# Reshaping an antibody's loops against ribosomal protein bL17

The target is bL17, a protein of the bacterial large ribosomal subunit: MRHQKKKVTLDRKKAPREALLKNLTASVILYEKVKTTRAKAKAVQPLVEKMITLGKKGTLTARRELLSFLPTENPVKKIMEDLGKRYAGRTGGYTRIIKLGTRQGDAAEMVTIELV

The starting binder is an antibody Fv: VH: EVQLVESGGGLVQPGGSLRLSCAASGFTFSDYKMNWVRQAPGKGLEWVGEIRNVDKVTTTHYAESVKGRFTISRDDSKNSLYLQMNSLKTEDTAVYYCARGPRYGPSFNSEENAFDPWGQGTTVTVSS VL: DIVMTQTPLSLSVTPGQPASISCKSSQSFDYPGGPIQVNWVLQKPGQSPQRLIYEASNRDSGVPDRFSGSGSGTDFTLKISRVEAEDVGVYYCMQNVFLPTFGQGTKLEIK

Here is the predicted structure of the unmutated complex.
């Protein structure tokens, strides 16, 4: 068992961090406004913008790329059927990050990330 | 205290036009997506369309049944939502409601998610 | 379009008895671990609609605790533990993950 896990460099595994980012990306797309830490928002912001850029292309190749990244079909449908059209006249800047202040207890800097 | 009040309903002939208004009070109107929903006599609720205006981007969406004939606009300085209805058909006969949609901006409150509150409605009758 | 299908379309209930309304969506629109944007709306006779439940299970302010919502995936339920005369009206489920759509409505009457 440990020997098989040492072959992780040969067989690519999805990391828990990658799943977190994919899920958070889907949340921003579906709910259009998400509260999270600043660090997580900064990490997902370029991913959300890339997904919307793919939706603007509207091609079958773009749809396949969205399906390969996002965890479920619903955010893909929303990108292809709504967000691509919504931002057709805009060249980037589809999201914004707004400071909410620090969380009590652990002092994490909290923000919203939302669609423009 | 939060209120939505529709006005502008009436009797109109098929092919005619009508403009509805929705006056908002008691909340920061510019922070919210706004919706029109209608209810034909004896029927259920039907979403008509939505409008949002965020960071100078105005986005509208319409139900297929009204696309190309209805236009939603808003004036955030007057806390007002509008529905311009053109090429009216008898099947457009309904009570029209405005409803507050999700909030955007520097606030997060899941209770402000969608479709609360609703206005009292204004009646549109399309008949020869 | 996402179709929201309610069953039953009509209920006749003796006061004090429970009631249950099912709402099924034509597609799942959950994401793992996130809020479910399904709402329940009541239209009492002669009144405009009012929201009862948001995000599948949260009661709005002023809604009695005899109302409860549940569900995930494609299956959602509104329950009234003890029906009262004031609960008469038409109940709609709706979603707003995509362009908003409503169920057909369930008319609740008192026997």
């Amino acid at each position: 068992m440990r020997h098989q896990k040492k072959k992780v460099t040969l067989d690519r595994k999805k990391a828990p961090r990658e799943a977190l980012l994919k899920n958070l990306t889907a949340s921003v797309i579906l709910y259009e406004k998400v509260k999270t830490t600043r660090a997580k928002a900064k990490a997902v912001q370029p991913l959300v913008e890339k997904m919307i850029t793919l939706g603007k292309k509207g091609t079958l190749t773009a749809r396949r790329e969205l399906l390969s990244f996002l965890p479920t079909e619903n955010p893909v449908k929303k990108i292809m059927e709504d967000l691509g059209k919504r931002y057709a006249g805009r060249t980037g800047g589809y999201t914004r990050i707004i400071k909410l202040g620090t969380r009590q207890g652990d002092a994490a800097e909290m923000v919203t990330i939302e669609l423009v | 205290e939060v209120q939505l009040v529709e006005s502008g309903g009436g009797l109109v002939q098929p092919g005619g036009s009508l403009r509805l208004s929705c006056a908002a009070s008691g909340f920061t109107f510019s922070d919210y997506k706004m919706n029109w929903v209608r209810q034909a006599p004896g029927k259920g609720l039907e979403w008509v369309g939505e409008i949002r205006n965020v960071d100078k981007v105005t986005t509208t969406h319409y139900a297929e049944s009204v696309k190309g004939r209805f236009t939603i606009s808003r004036d955030d300085s007057k806390n007002s939502l509008y529905l311009q209805m053109n090429s009216l058909k008898t099947e457009d006969t309904a009570v029209y409601y405005c409803a507050r949609g999700p909030r955007y901006g520097p606030s997060f409150n899941s209770e402000e998610n969608a479709f609360d509150p609703w206005g009292q409605g204004t009646t549109v009758t399309v008949s020869s | 379009d996402i179709v929201m299908t309610q069953t039953p379309l009509s209920l006749s209930v003796t006061p004090g008895q429970p009631a249950s309304i099912s709402c099924k969506s034509s597609q799942s629109f959950d994401y793992p671990g996130g809020p479910i944007q399904v709402n329940w709306v009541l239209q009492k006779p002669g009144q405009s609609p009012q929201r009862l439940i948001y995000e599948a299970s949260n009661r709005d302010s002023g809604v009695p605790d005899r109302f409860s919502g549940s569900g995930s995936g494609t299956d959602f339920t509104l329950k009234i533990s003890r029906v009262e005369a004031e609960d008469v009206g038409v109940y709609y489920c709706m979603q707003n993950v995509f362009l908003p759509t409503f169920g057909q409505g369930t008319k609740l009457e008192i026997k």

The antibody's heavy chain (HC) meets a target strand at Lys33, Val34 and Lys35, and also reaches target Asp82, Arg86, Arg90 and the C-terminus. Its light chain (LC) rests on a helical patch of target Ser27, Leu30 and Tyr31, and touches target Asn74.

Numbering runs sequentially along each chain. Structures and binding changes are computed rather than measured, with a prediction model rating each interface. Every candidate is built on, and compared with, the best design so far: the baseline.

## LC G34A

LC Gly34, in CDR-L1, only grazes target Tyr31. With alanine here, the candidate scores below the baseline. It has no reliable pose, so the contacts cannot explain what the added methyl disturbs.

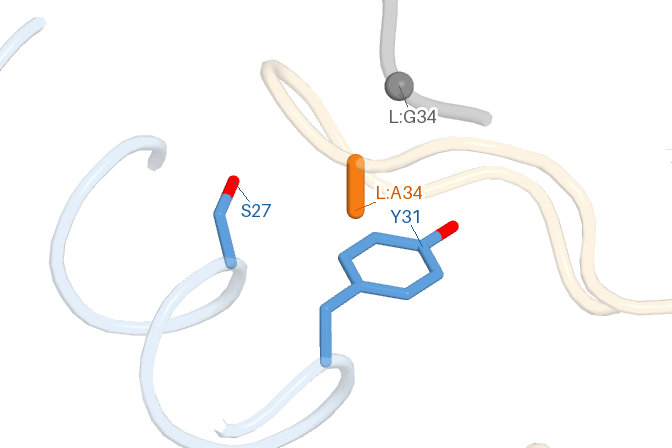
LC G34A is overlaid on the earlier pose, with the old residue gray, the new one orange and target Ser27 and Tyr31 blue. These views use one predicted model apiece and draw its polar contacts as dashes; the text goes by what most predictions agree on, which may be fewer bonds.

## HC V57E, R103A and Y104D with LC Q37F

HC Val57 lies against target Arg90, and LC Gln37 against target Tyr31. HC Arg103 and Tyr104 brush target Lys33, the tyrosine also reaching target Glu114.

The modelled interaction gets weaker, and the pose is uncertain. Negative charge might seem to suit these basic neighbours, but no substitution can be judged separately here.

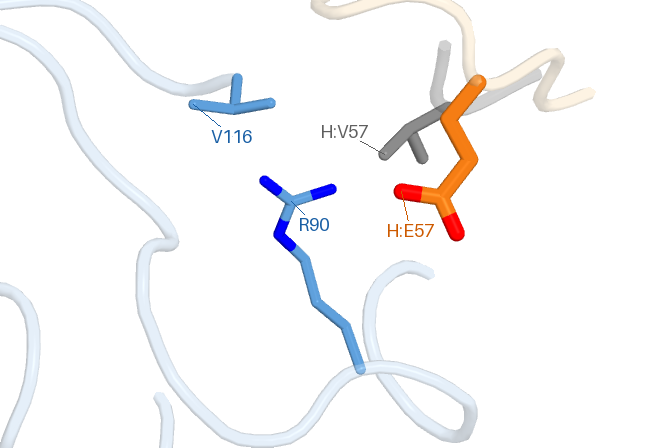
HC V57E is overlaid on the earlier pose beside target Arg90 and Val116.

## LC F29L and G34A

LC Phe29 has no lasting target contact, while LC Gly34 skims target Tyr31. The pair scores below the baseline, without a dependable pose. Leucine does not rescue the alanine in this setting.

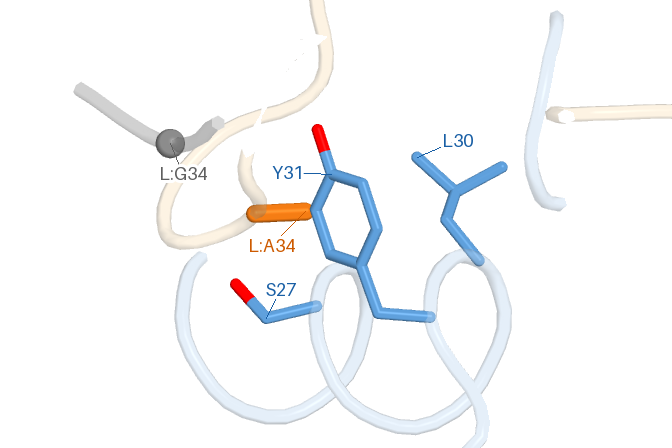
LC G34A is overlaid on the earlier pose near target Ser27, Leu30 and Tyr31.

## HC F108Y and E111D

In CDR-H3, HC Phe108 covers target Lys33, Val34 and Lys35, whereas HC Glu111 has no regular partner. These conservative substitutions weaken the modelled interaction. The added hydroxyl may be awkward to bury, but there is no trustworthy pose to check.

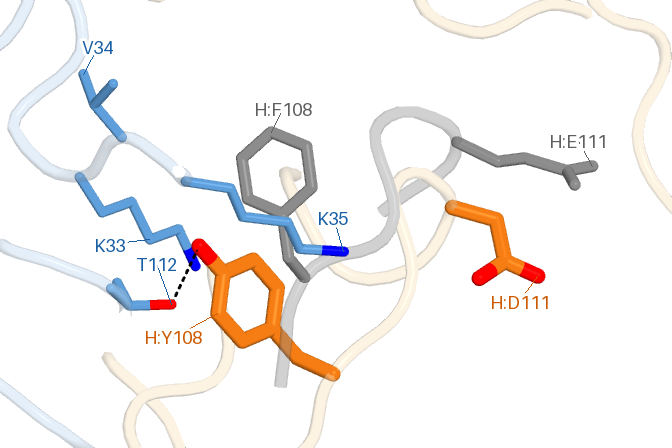
HC F108Y and E111D appear with target Lys33, Val34, Lys35 and Thr112.

## HC F108L with LC F98W

HC Phe108 sits on the target strand, and LC Phe98, in CDR-L3, touches target Asn74. This candidate scores above the baseline, and both substitutions are carried forward.

The pose shifts. LC Trp98 lies along target Lys77, Lys78, Glu81 and Asp82, hydrogen-bonding to that aspartate and, through its backbone, to target Asn74. HC Leu108 meets target Lys35 and Thr112. CDR-L1 gains hydrogen bonds, while HC Asp55 loses its salt bridge to target Arg90.

Tryptophan plausibly suits this helix because its broad ring can cover lysine's hydrocarbon stem while its NH donates a hydrogen bond. The leucine may also contribute.

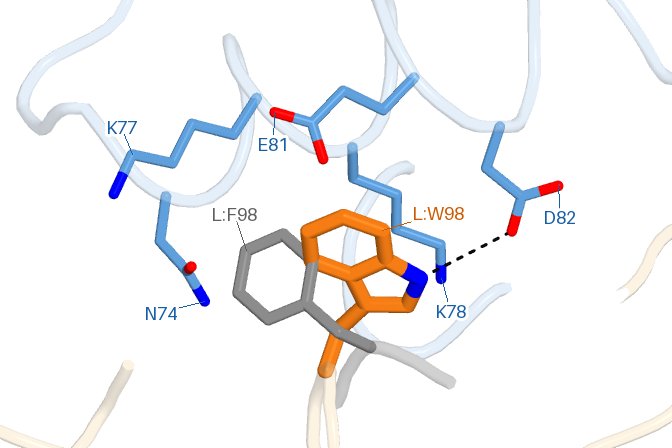
LC F98W is shown with target Asn74, Lys77, Lys78, Glu81 and Asp82.

## HC S107D with LC Y31F

The backbone of HC Ser107 hydrogen-bonds to target Lys33. LC Tyr31 nestles against target Ala26, Ser27, Leu30 and Tyr31 and hydrogen-bonds to target Thr72.

The candidate scores about level with the baseline, which stays. Both bonds disappear, but LC Phe31 keeps the packing, suggesting that the ring matters more than its hydroxyl.

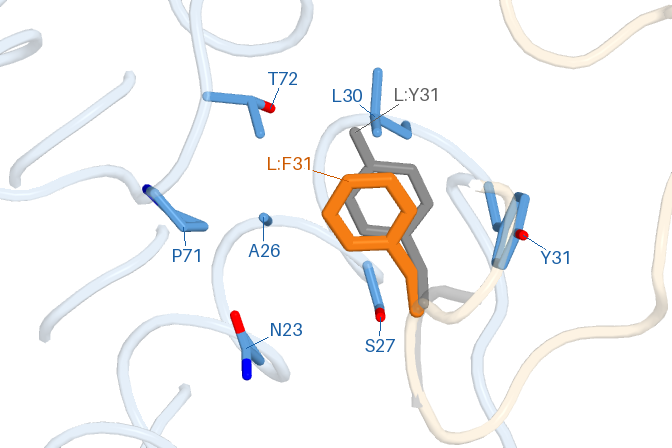
LC Y31F is shown among target residues including Ala26, Ser27, Leu30, Tyr31 and Thr72.

## HC P106G

HC Pro106 leans on target Ile98. With glycine, the modelled interaction gets stronger, making this the new baseline. The backbone of HC Gly106 now hydrogen-bonds to target Lys33. Removing proline's ring frees an amide NH and loosens the loop, either of which could help it meet the strand.

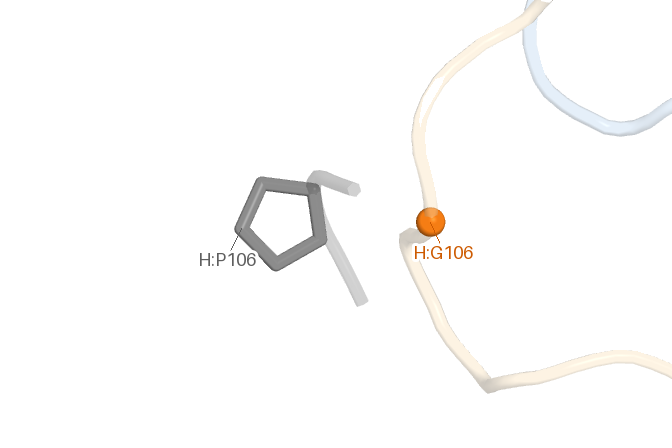
HC P106G is shown with the old binder overlaid on the new pose and no target residue near enough to draw.

## HC G105S with LC F29H, Y31D and V97T

The backbones of HC Gly105 and LC Phe29 hydrogen-bond to target Lys33 and Tyr31, respectively. LC Tyr31 and Val97 both press on target Leu30 and Tyr31.

The result falls far below the baseline, with no convincing pose. Polar replacements probably suit this largely hydrophobic patch poorly, though the serine could share the blame.

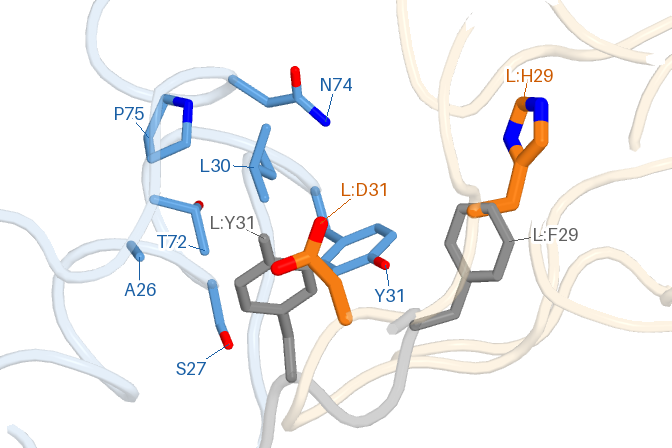
LC Y31D and F29H appear with target residues including Ser27, Leu30, Tyr31 and Thr72.

## HC L108F and A114G with LC Y31F and G34A

HC Leu108 touches target Lys33 and Lys35, while HC Ala114 has no consistent contact. LC Tyr31 covers the helical patch, and LC Gly34 brushes target Tyr31 and Val34.

The modelled interaction hardly changes, so nothing is kept. HC Phe108 adds target Val34 and LC Ala34 settles on target Tyr31, but LC Phe31 lacks the bond to target Thr72. Gains and losses may cancel.

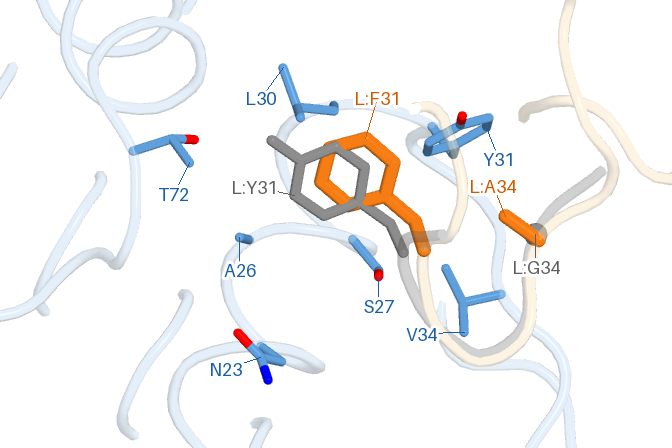
LC Y31F and G34A appear with target residues including Ser27, Leu30, Tyr31 and Val34.

## HC L108F with LC F29L, G34A and W98F

HC Leu108 rests on the strand, LC Phe29 and Gly34 adjoin target Tyr31, and LC Trp98 spans target Lys77, Lys78, Glu81 and Asp82.

This combination scores far below the baseline. LC Phe98 touches target Leu30 and Asn74 instead, and HC Phe108 reaches only target Lys33. Losing tryptophan's reach is a likely cause, though not an isolated one.

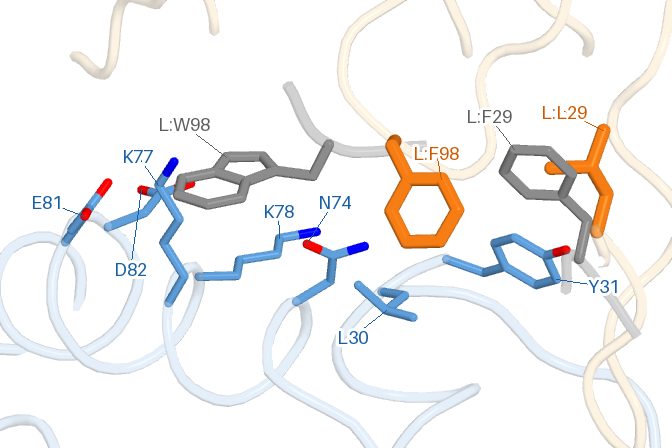
LC W98F and F29L appear with target Leu30, Tyr31, Asn74, Lys77, Lys78, Glu81 and Asp82.

## LC W98H

LC Trp98, lying along the target's charged helix, becomes histidine. The modelled interaction gets much weaker, and no clear pose emerges. Histidine can also donate a hydrogen bond, so tryptophan's larger nonpolar surface appears to be what counts.

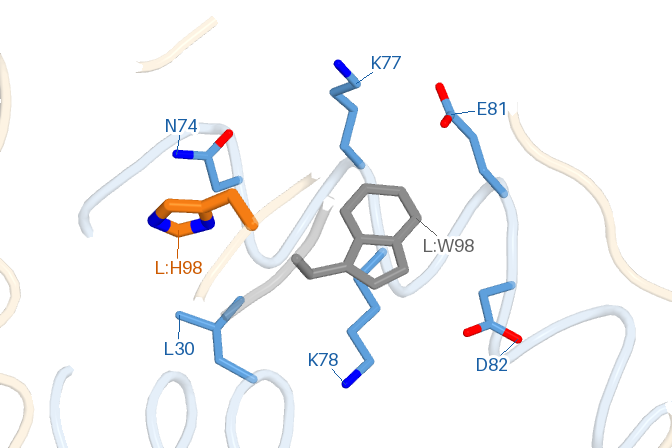
LC W98H is shown with target Leu30, Asn74, Lys77, Lys78, Glu81 and Asp82.

## LC Q37R

LC Gln37 rests against target Tyr31. Arginine scores about the same and is not adopted. It keeps the packing and hydrogen-bonds to that tyrosine's backbone, but HC Leu108 loses target Lys35, perhaps offsetting the gain.

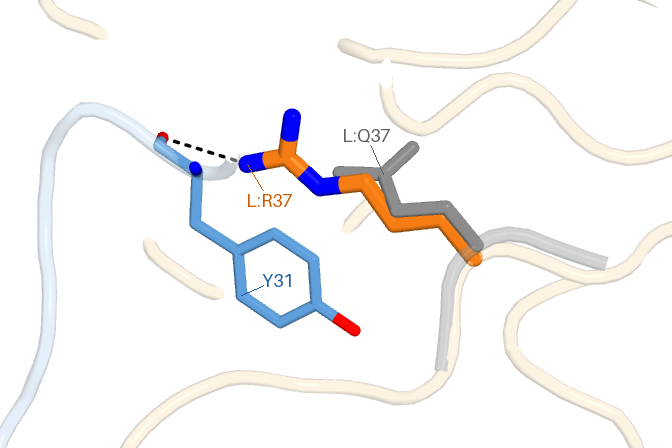
LC Q37R is shown beside target Tyr31.

## HC A114G with LC Q37R

HC Ala114 has no stable target partner, and LC Gln37 touches target Tyr31. The modelled interaction is essentially unchanged, and the baseline stands. HC Gly114 remains unengaged while LC Arg37 only grazes the tyrosine, so its hydrogen bond seems easily lost.

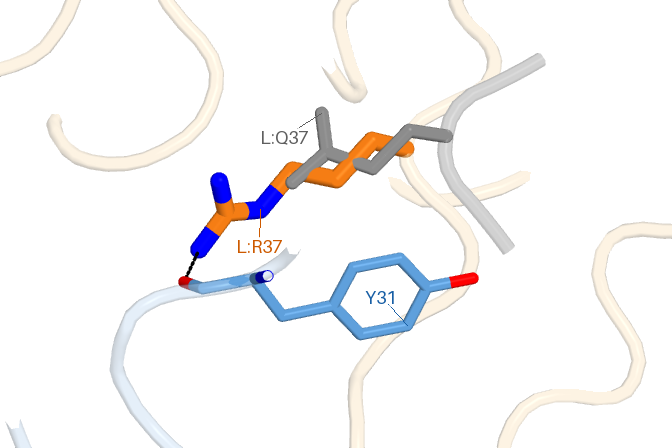
LC Q37R appears with target Tyr31.

## HC R52N and G105F with LC F29Y and G33L

HC Arg52 sits against the similarly charged target Arg86. HC Gly105, LC Phe29 and LC Gly33 make backbone hydrogen bonds to target Lys33, Tyr31 and Lys35, respectively.

The candidate scores far below the baseline and cannot be placed with confidence. Bulky replacements for the glycines may block close approach to the strand, outweighing any relief of charge repulsion.

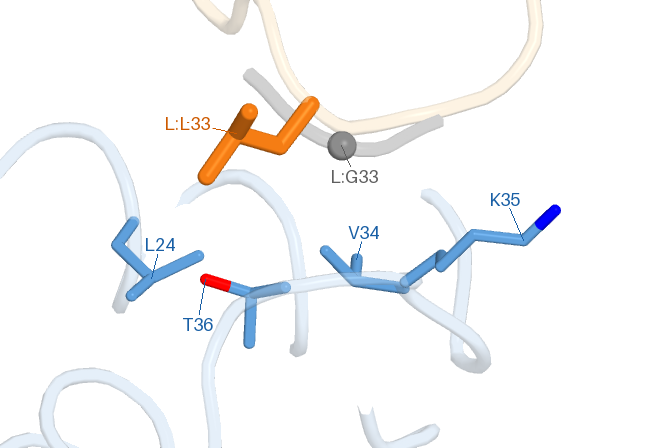
LC G33L is shown with target Leu24, Val34, Lys35 and Thr36.

## HC F115M with LC F29L, G34A and Q37R

HC Phe115 makes no sustained target contact. Target Tyr31 takes a backbone hydrogen bond from LC Phe29, a light touch from LC Gly34 and packing from LC Gln37.

The modelled interaction gets much stronger, and all four substitutions enter the baseline. LC Ala34, Pro35 and Arg37 now cluster on target Tyr31, while LC Leu29 only skims it. LC Trp98 gains target Leu30, and HC Thr59 gains target Asp82.

Closer packing around the tyrosine may help, and methionine might reshape CDR-H3 indirectly. Each LC substitution has already appeared in candidates that brought no gain, so the credit stays with the combination.

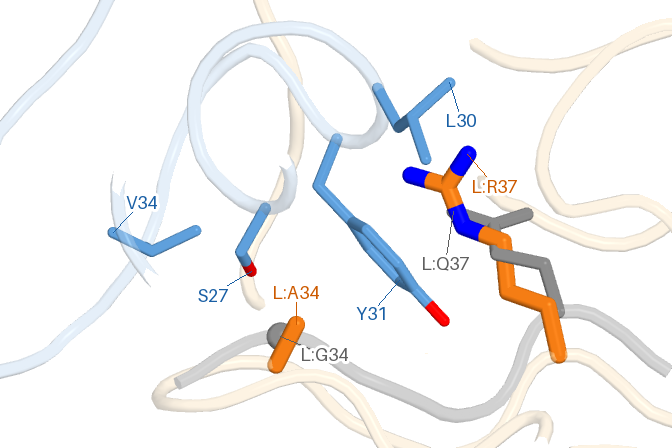
LC G34A and Q37R appear with target Ser27, Leu30, Tyr31 and Val34.

## HC V54H and E112D

Neither HC Val54 nor HC Glu112 consistently touches the target in this baseline. The candidate scores roughly level and is set aside. Neither replacement engages the target, which probably explains the lack of change.

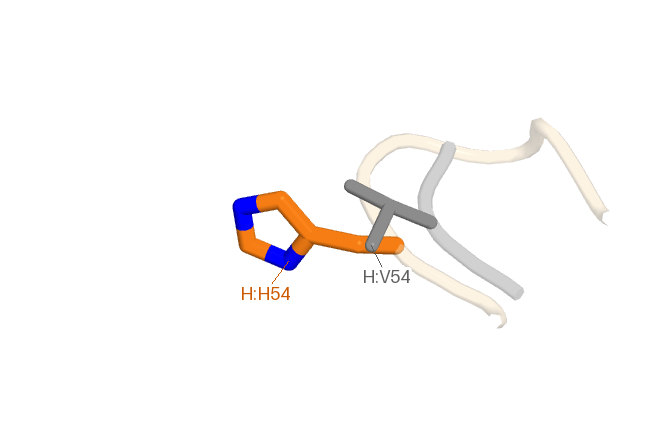
HC V54H is shown with no target residue close enough to draw.

## The resulting design

The best design carries HC P106G, F108L and F115M with LC F29L, G34A, Q37R and F98W. It scores far above the start, with a confidently predicted interface.

Its sequence is: VH: EVQLVESGGGLVQPGGSLRLSCAASGFTFSDYKMNWVRQAPGKGLEWVGEIRNVDKVTTTHYAESVKGRFTISRDDSKNSLYLQMNSLKTEDTAVYYCARGPRYGGSLNSEENAMDPWGQGTTVTVSS VL: DIVMTQTPLSLSVTPGQPASISCKSSQSLDYPGAPIRVNWVLQKPGQSPQRLIYEASNRDSGVPDRFSGSGSGTDFTLKISRVEAEDVGVYYCMQNVWLPTFGQGTKLEIK

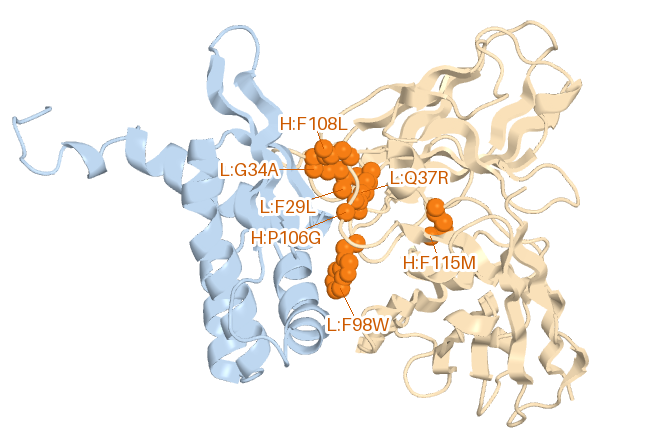
The whole complex shows the target in pale blue, the binder in pale orange and the substituted side chains as orange spheres.

## What bL17 wants from a binder

The predictions favor tryptophan at LC 98, bridging target Leu30 and the helix bearing Asn74, Lys77 and Lys78. Around target Leu30 and Tyr31, they favor close nonpolar packing: an aromatic ring at LC 31, supported by LC Ala34, Pro35 and Val97. The alanine depends on context, since it scores below the starting design when introduced alone.

Along the target strand, backbone hydrogen bonds appear important, with glycine at HC 106 reaching target Lys33 and glycine at LC 33 reaching target Lys35. A hydrophobic leucine or phenylalanine fits at HC 108.

They argue against smaller rings at LC 98 and, less certainly because the substitutions came in groups, against polar residues at LC 31 and 97 or bulk at LC 33 and HC 105.